# Swapping residues in a minibinder for a Lactobacillus DUF4160 domain-containing protein

Target sequence: MPKLFMIGAFAIYFWSNESGEPVHVHVAPKRPSSHSVKFWITQDGQVVLANNNLHLSQHEINFLSRYISLQTKYICEKWKEQFGELTFYC

Starting binder: SSSASEERNELMTFFFEVLWSLAKEGVPPDQLAPALARAFREYERERGVASRLVRKFIRALERQGGFESIDDAIDFFIAFMAAEAEDD

This is the structural model for those sequences.
């Protein structure tokens, strides 16, 4: 079940085969895609841009980051449900 | 319960949707509060469901009058939602 949220024209999600990876989400237009923006979720509940492969503007990145930061507890809950553990890039 | 949690998520998503739309239209920060309040009144009317949380937020926006930036509006929303969670 890869999609967590829709905001604007963006889907926010993680893949079902991310076992063993630090907690993160992808952002892509309309639906999940291999071409996406990636954010790490930190251990203290912050959001860090991993890459901006869609070349979104700084305003778009800030907007998405602020929205995702409000959802970090929910994201971690869903990640733990899917993969059984939480690890963090930072 | 789960219904209350869904309402809060809907409010959060709608706030960001409207804010995104207003920012893309070029609405200046000092006009965001009344624009957001109008959007939430329309949201309430279209759904046909009165919500205490939505009505409280509309009143808070009306008292605010304006924001210094888009981030200020987001901070305002976060503070509002945090205060409402503590009142339960």
């Amino acid at each position: 079940m890869p999609k967590l949220f829709m905001i604007g024209a963006f889907a926010i999600y993680f893949w079902s085969n991310e076992s063993g990876e630090p907690v993160h989400v992808h952002v892509a237009p309309k639906r999940p895609s291999s071409h996406s923006v990636k954010f790490w979720i930190t251990q203290d509940g912050q959001v860090v841009l991993a890459n901006n492969n869609l070349h979104l503007s700084q305003h778009e990145i800030n907007f998405l980051s602020r929205y995702i930061s409000l959802q970090t507890k929910y994201i971690c809950e869903k990640w733990k449900e899917q993969f059984g553990e939480l690890t963090f890039y930072c | 319960s789960s219904s209350a949690s869904e309402e809060r998520n809907e409010l959060m998503t709608f706030f960001f949707e409207v804010l995104w739309s207003l920012a893309k239209e070029g609405v200046p920060p000092d006009q965001l509060a009344p624009a957001l309040a109008r959007a939430f009144r329309e949201y309430e009317r279209e759904r046909g469901v009165a919500s205490r949380l939505v009505r409280k937020f509309i009143r808070a926006l009306e008292r605010q009058g304006g924001f210094e930036s888009i981030d200020d509006a987001i901070d305002f929303f976060i503070a509002f939602m945090a205060a409402e969670a503590e009142d339960d």

All structures here are modeled, so every effect on binding is a prediction rather than a measurement.

## Met12 to Ile, Ile70 to Phe

The binder's Met12, in helix 1, rests on target Leu70, while its Ile70, in helix 4, makes no lasting contact. Do these swaps improve on the starting binder, the first parent?

Yes, an improvement is predicted, and this design becomes the parent. Ile12 meets both Tyr67 and Leu70 of the target, perhaps covering that nonpolar patch better. Phe70 stays off the target but could help indirectly.

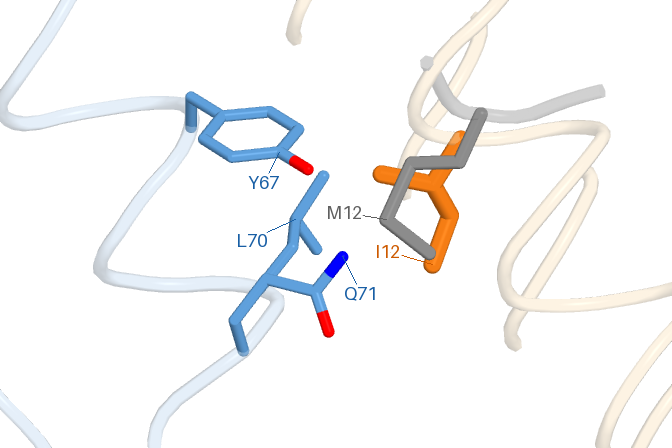
Met12 to Ile beside target Tyr67, Leu70 and Gln71, with the old side chain gray, the new one orange and the target's residues blue. Throughout, dashed lines are the polar contacts of just the one model drawn; the text follows the consensus of the predictions, so the two can differ.

## Arg8 to His, Phe16 to Tyr

In binder helix 1, Arg8 grazes target Leu70, and Phe16 nestles among target Ile7, Phe63, Arg66, Tyr67 and Leu70. Is this design a stronger or weaker binder than the parent?

Much weaker, by prediction, with no reliable placement on the target. Tyrosine's hydroxyl may be unwelcome in that mostly nonpolar pocket, though His8 could contribute.

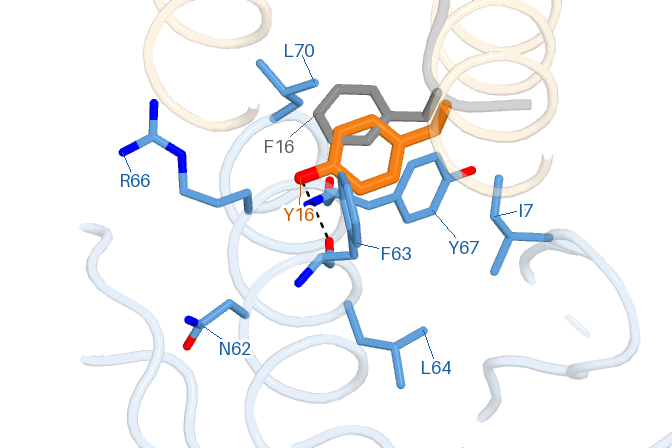
Phe16 to Tyr among target Ile7, Phe63, Arg66, Tyr67 and Leu70.

## Asn9 to Thr, Phe16 to Arg, Asp71 to Phe

The binder's Asn9 brushes target Gln71, and Phe16 fills the pocket. Its Asp71, in helix 4, hydrogen-bonds to target Asn62 and forms a salt bridge with Arg66. Do the swaps bring any benefit?

None. They are a large predicted liability, and the binding position becomes uncertain. Arg16 would bury a charge near target Arg66, and Phe71 cannot make aspartate's polar bonds, so either could be responsible.

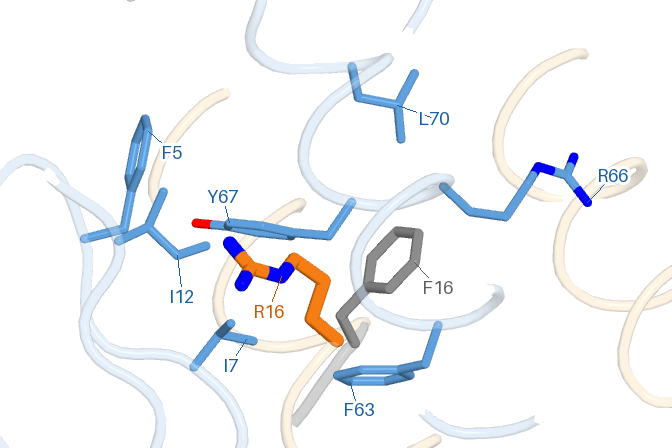
Phe16 to Arg, laid onto the parent's pose, near target Ile7, Phe63, Arg66, Tyr67 and Leu70.

## Asn9 to Asp, Glu17 to Tyr

Binder Asn9 only skims target Gln71, whereas Glu17 lies against target Ile7 and hydrogen-bonds to the Gly8 backbone. Are these swaps cause for worry or for hope?

Worry, as predicted binding worsens sharply. Asp9 grazes target Gln71 and Tyr74, while Tyr17 hardly reaches Ile7 and loses the hydrogen bond. Losing that anchor to the target's loop is a plausible cause.

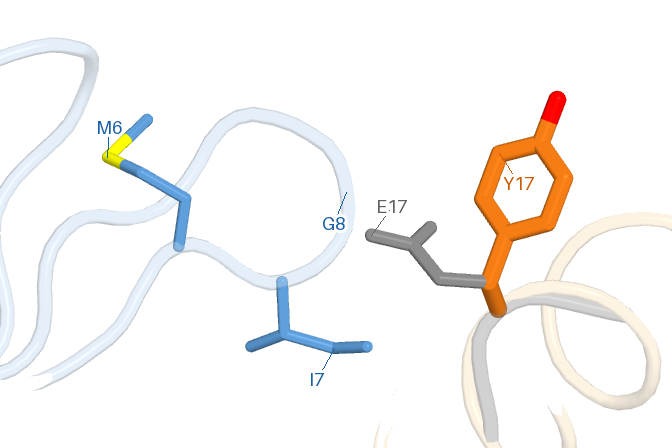
Glu17 to Tyr beside target Met6, Ile7 and Gly8.

## Arg8 to Gln, Asp75 to Leu, Ile78 to Leu

Binder Arg8 grazes target Leu70. In helix 4, Asp75 pairs with target Arg66 and Ile78 leans on Leu70. Do the swaps disrupt or promote association?

They disrupt it in the model. Gln8 loses touch and Leu78 stays on target Leu70. Leu75 lies against Arg66 without a salt bridge, and binder Asp71 releases target Asn62. The lost polar bonds may explain the decline.

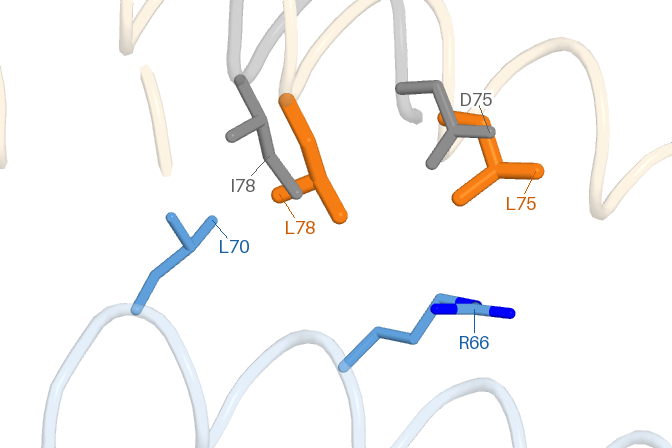
Ile78 to Leu and Asp75 to Leu beside target Arg66 and Leu70.

## Glu17 to Gln, Asp71 to Gly, Asp75 to Asn

Binder Glu17 holds the target at Ile7 and Gly8. Both aspartates pair with target Arg66, and Asp71 also bonds to Asn62. Would removing these charges be a gain or a loss?

Neither, the model suggests, and the parent stays. Gln17 keeps the Gly8 backbone bond, Asn75 hydrogen-bonds to target Arg66, and Gly71 only brushes it. Hydrogen bonding may matter more here than charge.

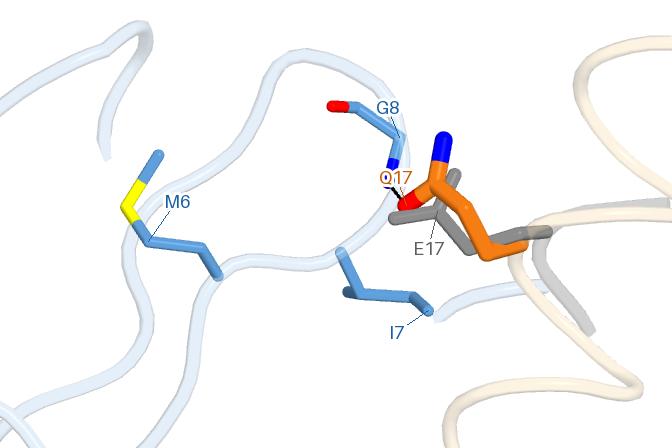
Glu17 to Gln beside target Met6, Ile7 and Gly8.

## Ser5 to Asp, Asn9 to Arg, Ile78 to Val

Binder Ser5 has no regular partner, Asn9 skims target Gln71, and Ile78 rests on target Leu70. Is this design an improvement over the parent?

Yes, it is predicted to bind better, and all three swaps carry forward. Arg9 lies against target Tyr74, Val78 keeps the Leu70 contact, and Asp5 finds no lasting partner. Arginine suits an aromatic face, which may help, but no swap is tested alone.

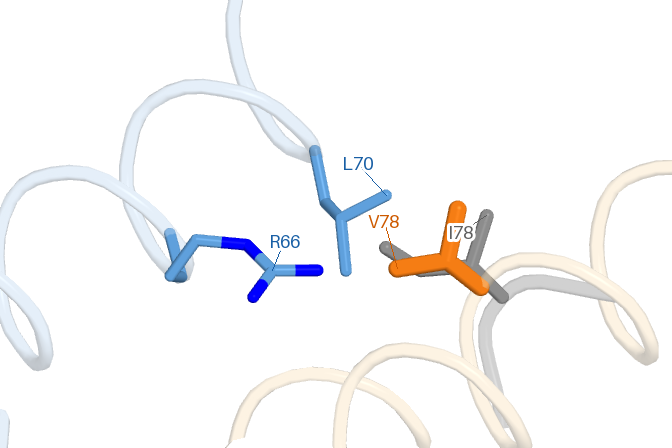
Ile78 to Val beside target Arg66 and Leu70.

## Ile12 to Asp, Ile74 to Phe, Asp75 to Pro

Binder Ile12 covers target Tyr67 and Leu70, while Ile74 leans on target Arg66 and Asp75 pairs with its charge. Is the result a stronger or weaker binder?

Far weaker, the model predicts. Asp12 keeps only target Leu70, Phe74 stays on Arg66, and Pro75 scarcely reaches it. The binder also loses contacts from Trp20 to Gly8, Asp71 to Asn62 and Val78 to Leu70. A charge on the nonpolar patch and the missing salt bridge are both suspects.

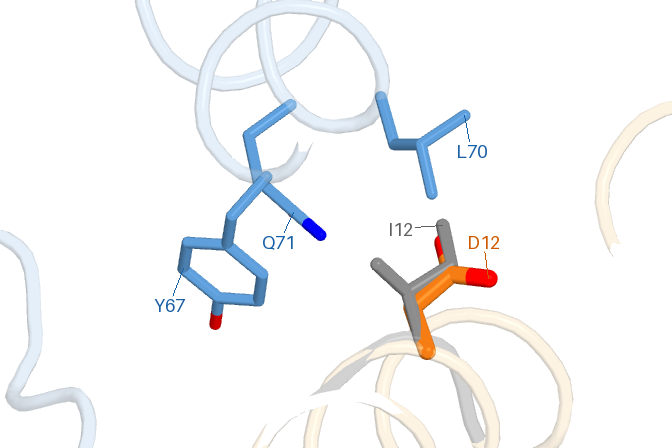
Ile12 to Asp beside target Tyr67, Leu70 and Gln71.

## Arg9 to Tyr, Ile74 to Pro

Binder Arg9 rests on target Tyr74, and binder Ile74 on target Arg66. Is there any benefit in replacing them?

No predicted benefit and no harm, so the parent stays. Tyr9 merely grazes target Gln71, while Pro74 still meets Arg66. Other contacts shift: binder Thr13 loses its hydrogen bond to target Tyr67, Arg8 gains one to the Leu70 backbone, and Leu19 reaches Phe63. Such trades may offset each other.

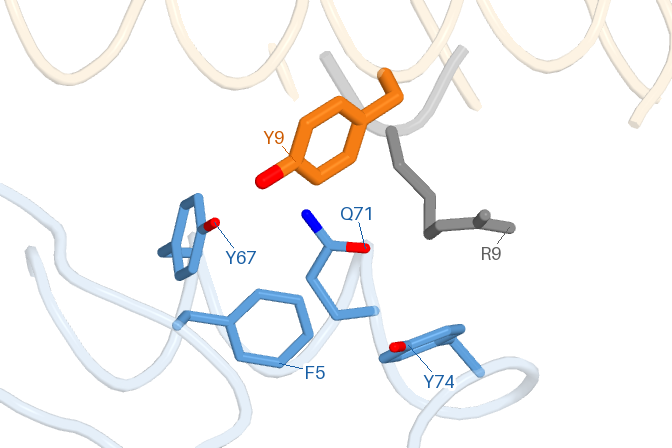
Arg9 to Tyr near target Tyr67, Gln71 and Tyr74.

## Ile12 to Gln, Phe16 to Leu, Phe77 to Trp

Binder Ile12 covers target Tyr67 and Leu70, Phe16 occupies the pocket, and Phe77 meets Leu70 from helix 4. Should these swaps worry or reassure a designer?

They should worry one: expected binding drops steeply, with no convincing docked arrangement. Gln12 adds polarity, Leu16 removes a ring and Trp77 adds bulk, any of which could upset the fit around target Leu70.

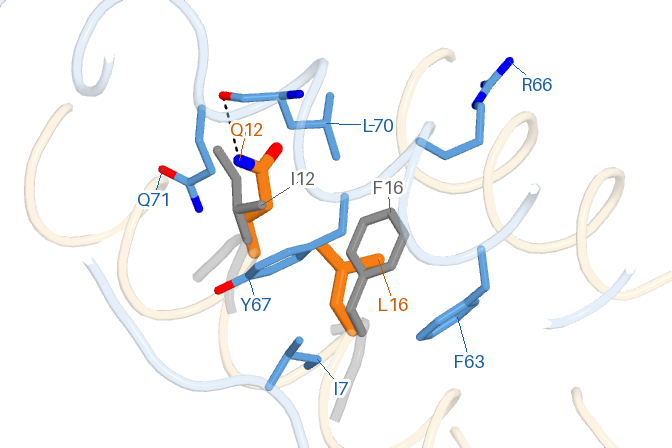
Phe16 to Leu and Ile12 to Gln near target Ile7, Phe63, Tyr67 and Leu70.

## Ile12 to Val, Thr13 to Asn, Phe70 to Tyr

Binder Ile12 touches target Tyr67 and Leu70, Thr13 rests on and hydrogen-bonds to Tyr67, and Phe70 has no lasting target contact. Is association disrupted or promoted?

Predicted association is about unchanged, and the parent stays. Val12 keeps the same partners, Asn13 keeps the hydrogen bond, and Tyr70 remains off the target. Each swap seems to preserve the chemistry that matters.

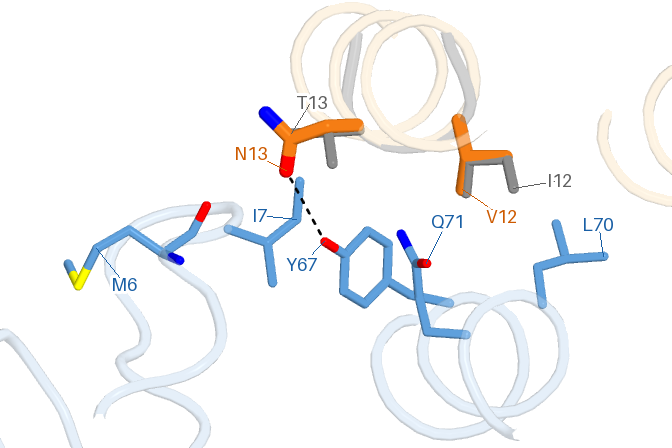
Thr13 to Asn and Ile12 to Val beside target Tyr67 and Leu70.

## Phe16 to Leu, Asp75 to Lys

Binder Phe16 sits in the pocket, and Asp75 pairs with target Arg66. Would these swaps be a gain or a loss?

A large predicted loss, with no trustworthy model of the complex. Leucine is nonpolar but may underfill the pocket, and Lys75 would put a positive charge beside target Arg66.

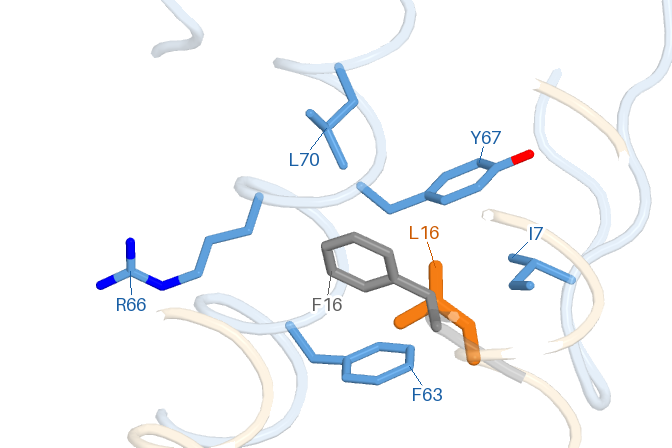
Phe16 to Leu among target Ile7, Phe63, Arg66, Tyr67 and Leu70.

## Arg9 to Leu, Phe16 to Glu

Binder Arg9 lies on target Tyr74, and Phe16 spans the pocket from target Ile7 to Leu70. Does this design improve on the parent?

No, it is a big step backward in the prediction, and its placement is unresolved. Since an earlier design tolerates losing Arg9, the likelier cause is Glu16 carrying a charge into nonpolar surroundings.

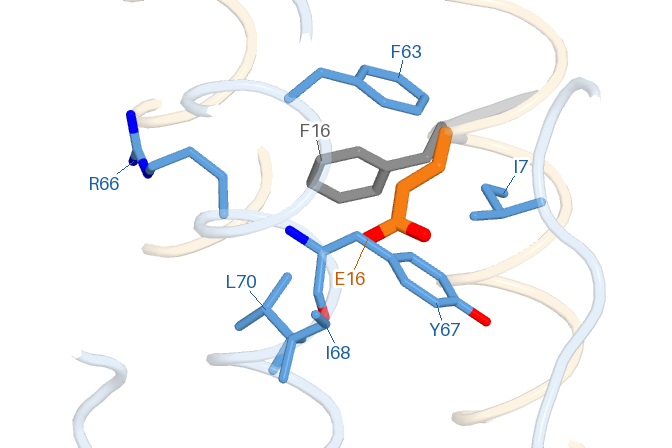
Phe16 to Glu, laid onto the parent's pose, near target Ile7, Phe63, Arg66, Tyr67 and Leu70.

## Trp20 to Tyr, Phe77 to Tyr, Glu86 to Ala

Binder Trp20, in helix 1, touches target Gly8, Phe10, Glu60 and Phe63. Phe77 meets target Leu70, and Glu86 has no regular partner. Is this design stronger or weaker?

Stronger, as modeled, and it becomes the parent. Tyr20 keeps target Gly8 and Phe63, Tyr77 keeps Leu70, and Ala86 stays clear. Binder Asp71 trades its Arg66 salt bridge for a hydrogen bond to target His59, while Ile74 gains Phe63 and Val78 gains Arg66. The smaller ring at 20 may let helix 4 settle closer, though the credit cannot be divided.

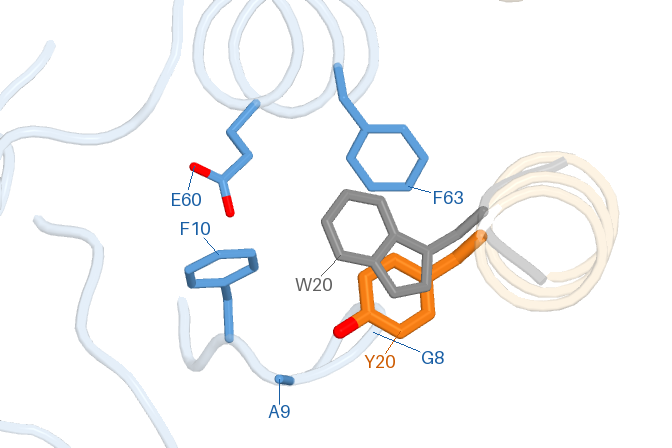
Trp20 to Tyr near target Gly8, Phe10, Glu60 and Phe63.

## Glu17 to Asp, Ile74 to Val, Val78 to Ala

Binder Glu17 holds target Ile7 and Gly8, Ile74 touches Phe63 and Arg66, and Val78 touches Arg66 and Leu70. Is there any benefit in shortening all three?

None, it is a predicted liability. Asp17 keeps its contacts, but Val74 loses target Phe63 and Ala78 only skims Leu70. Binder Asp71 releases His59, although Arg9 gains a backbone hydrogen bond with target Gln71. Looser packing along helix 4 is the likely cost.

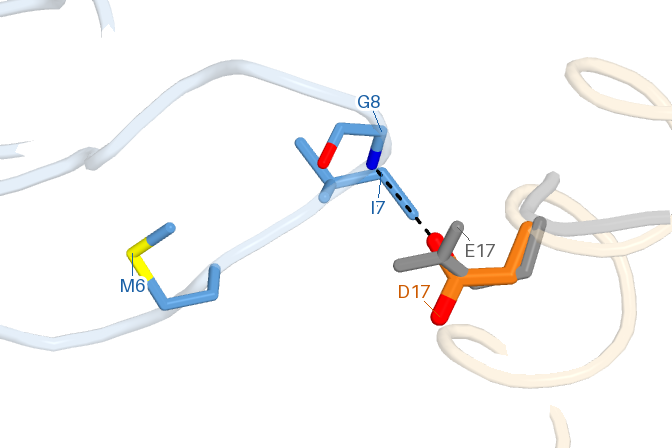
Glu17 to Asp beside target Met6, Ile7 and Gly8.

## Glu17 to Met, Asp71 to Asn, Tyr77 to Asp

Binder Glu17 bonds to the target's Gly8 backbone, Asp71 bonds to His59 and Asn62, and Tyr77 covers Leu70. Is there reason for concern or for optimism?

Concern, since binding is predicted to worsen greatly. Met17 touches target Ile7 without the hydrogen bond, Asn71 bonds to Asn62 and Arg66, and Asp77 leaves the target. Binder Ile74 loses Phe63 and Val78 loses Arg66, while Thr13 and Tyr20 gain some packing. The missing loop anchor and ring probably both matter.

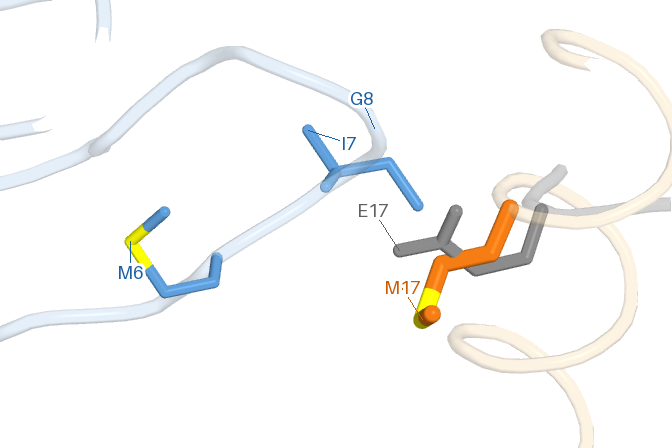
Glu17 to Met beside target Met6, Ile7 and Gly8.

## What does this target want from a binder?

The best design carries Ser5 to Asp, Asn9 to Arg, Met12 to Ile, Trp20 to Tyr, Ile70 to Phe, Phe77 to Tyr, Ile78 to Val and Glu86 to Ala. It is predicted to bind far better than the start, through a confidently modeled interface in which Asp5 now forms a salt bridge with target Lys73.

Final binder: SSSADEERRELITFFFEVLYSLAKEGVPPDQLAPALARAFREYERERGVASRLVRKFIRALERQGGFESFDDAIDFYVAFMAAEAADD

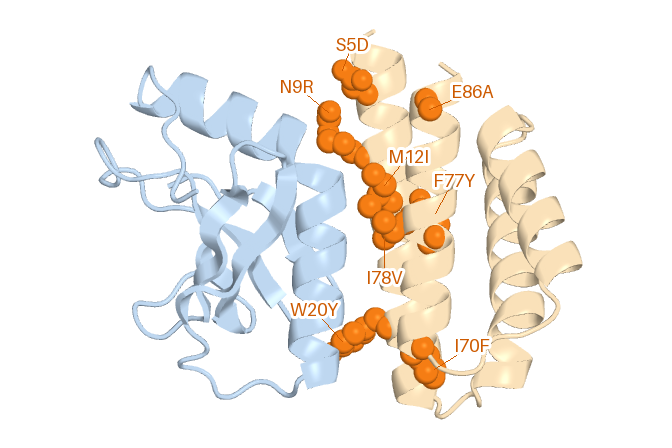
The final complex, with the target pale blue, the binder pale orange and side chains that differ from the start as orange spheres.

In binder helix 1, the predictions favor phenylalanine at 16 above all: every design replacing it fares far worse, though each includes other swaps. They also favor a branched nonpolar residue at 12 over target Tyr67 and Leu70, hydrogen bonds from 13 to Tyr67 and from 17 to the Gly8 backbone, and a ring at 20 against Phe63.

In helix 4, they favor nonpolar packing from 74 and 78, an aromatic ring at 77 over target Leu70, and an acid or amide at 75 facing Arg66. Binder positions 9 and 71 look more forgiving.

The predictions argue against charged or polar side chains at 12 and 16, losing the hydrogen bond at 17, putting nonpolar or positive residues at 75, and trimming away helix 4's packing.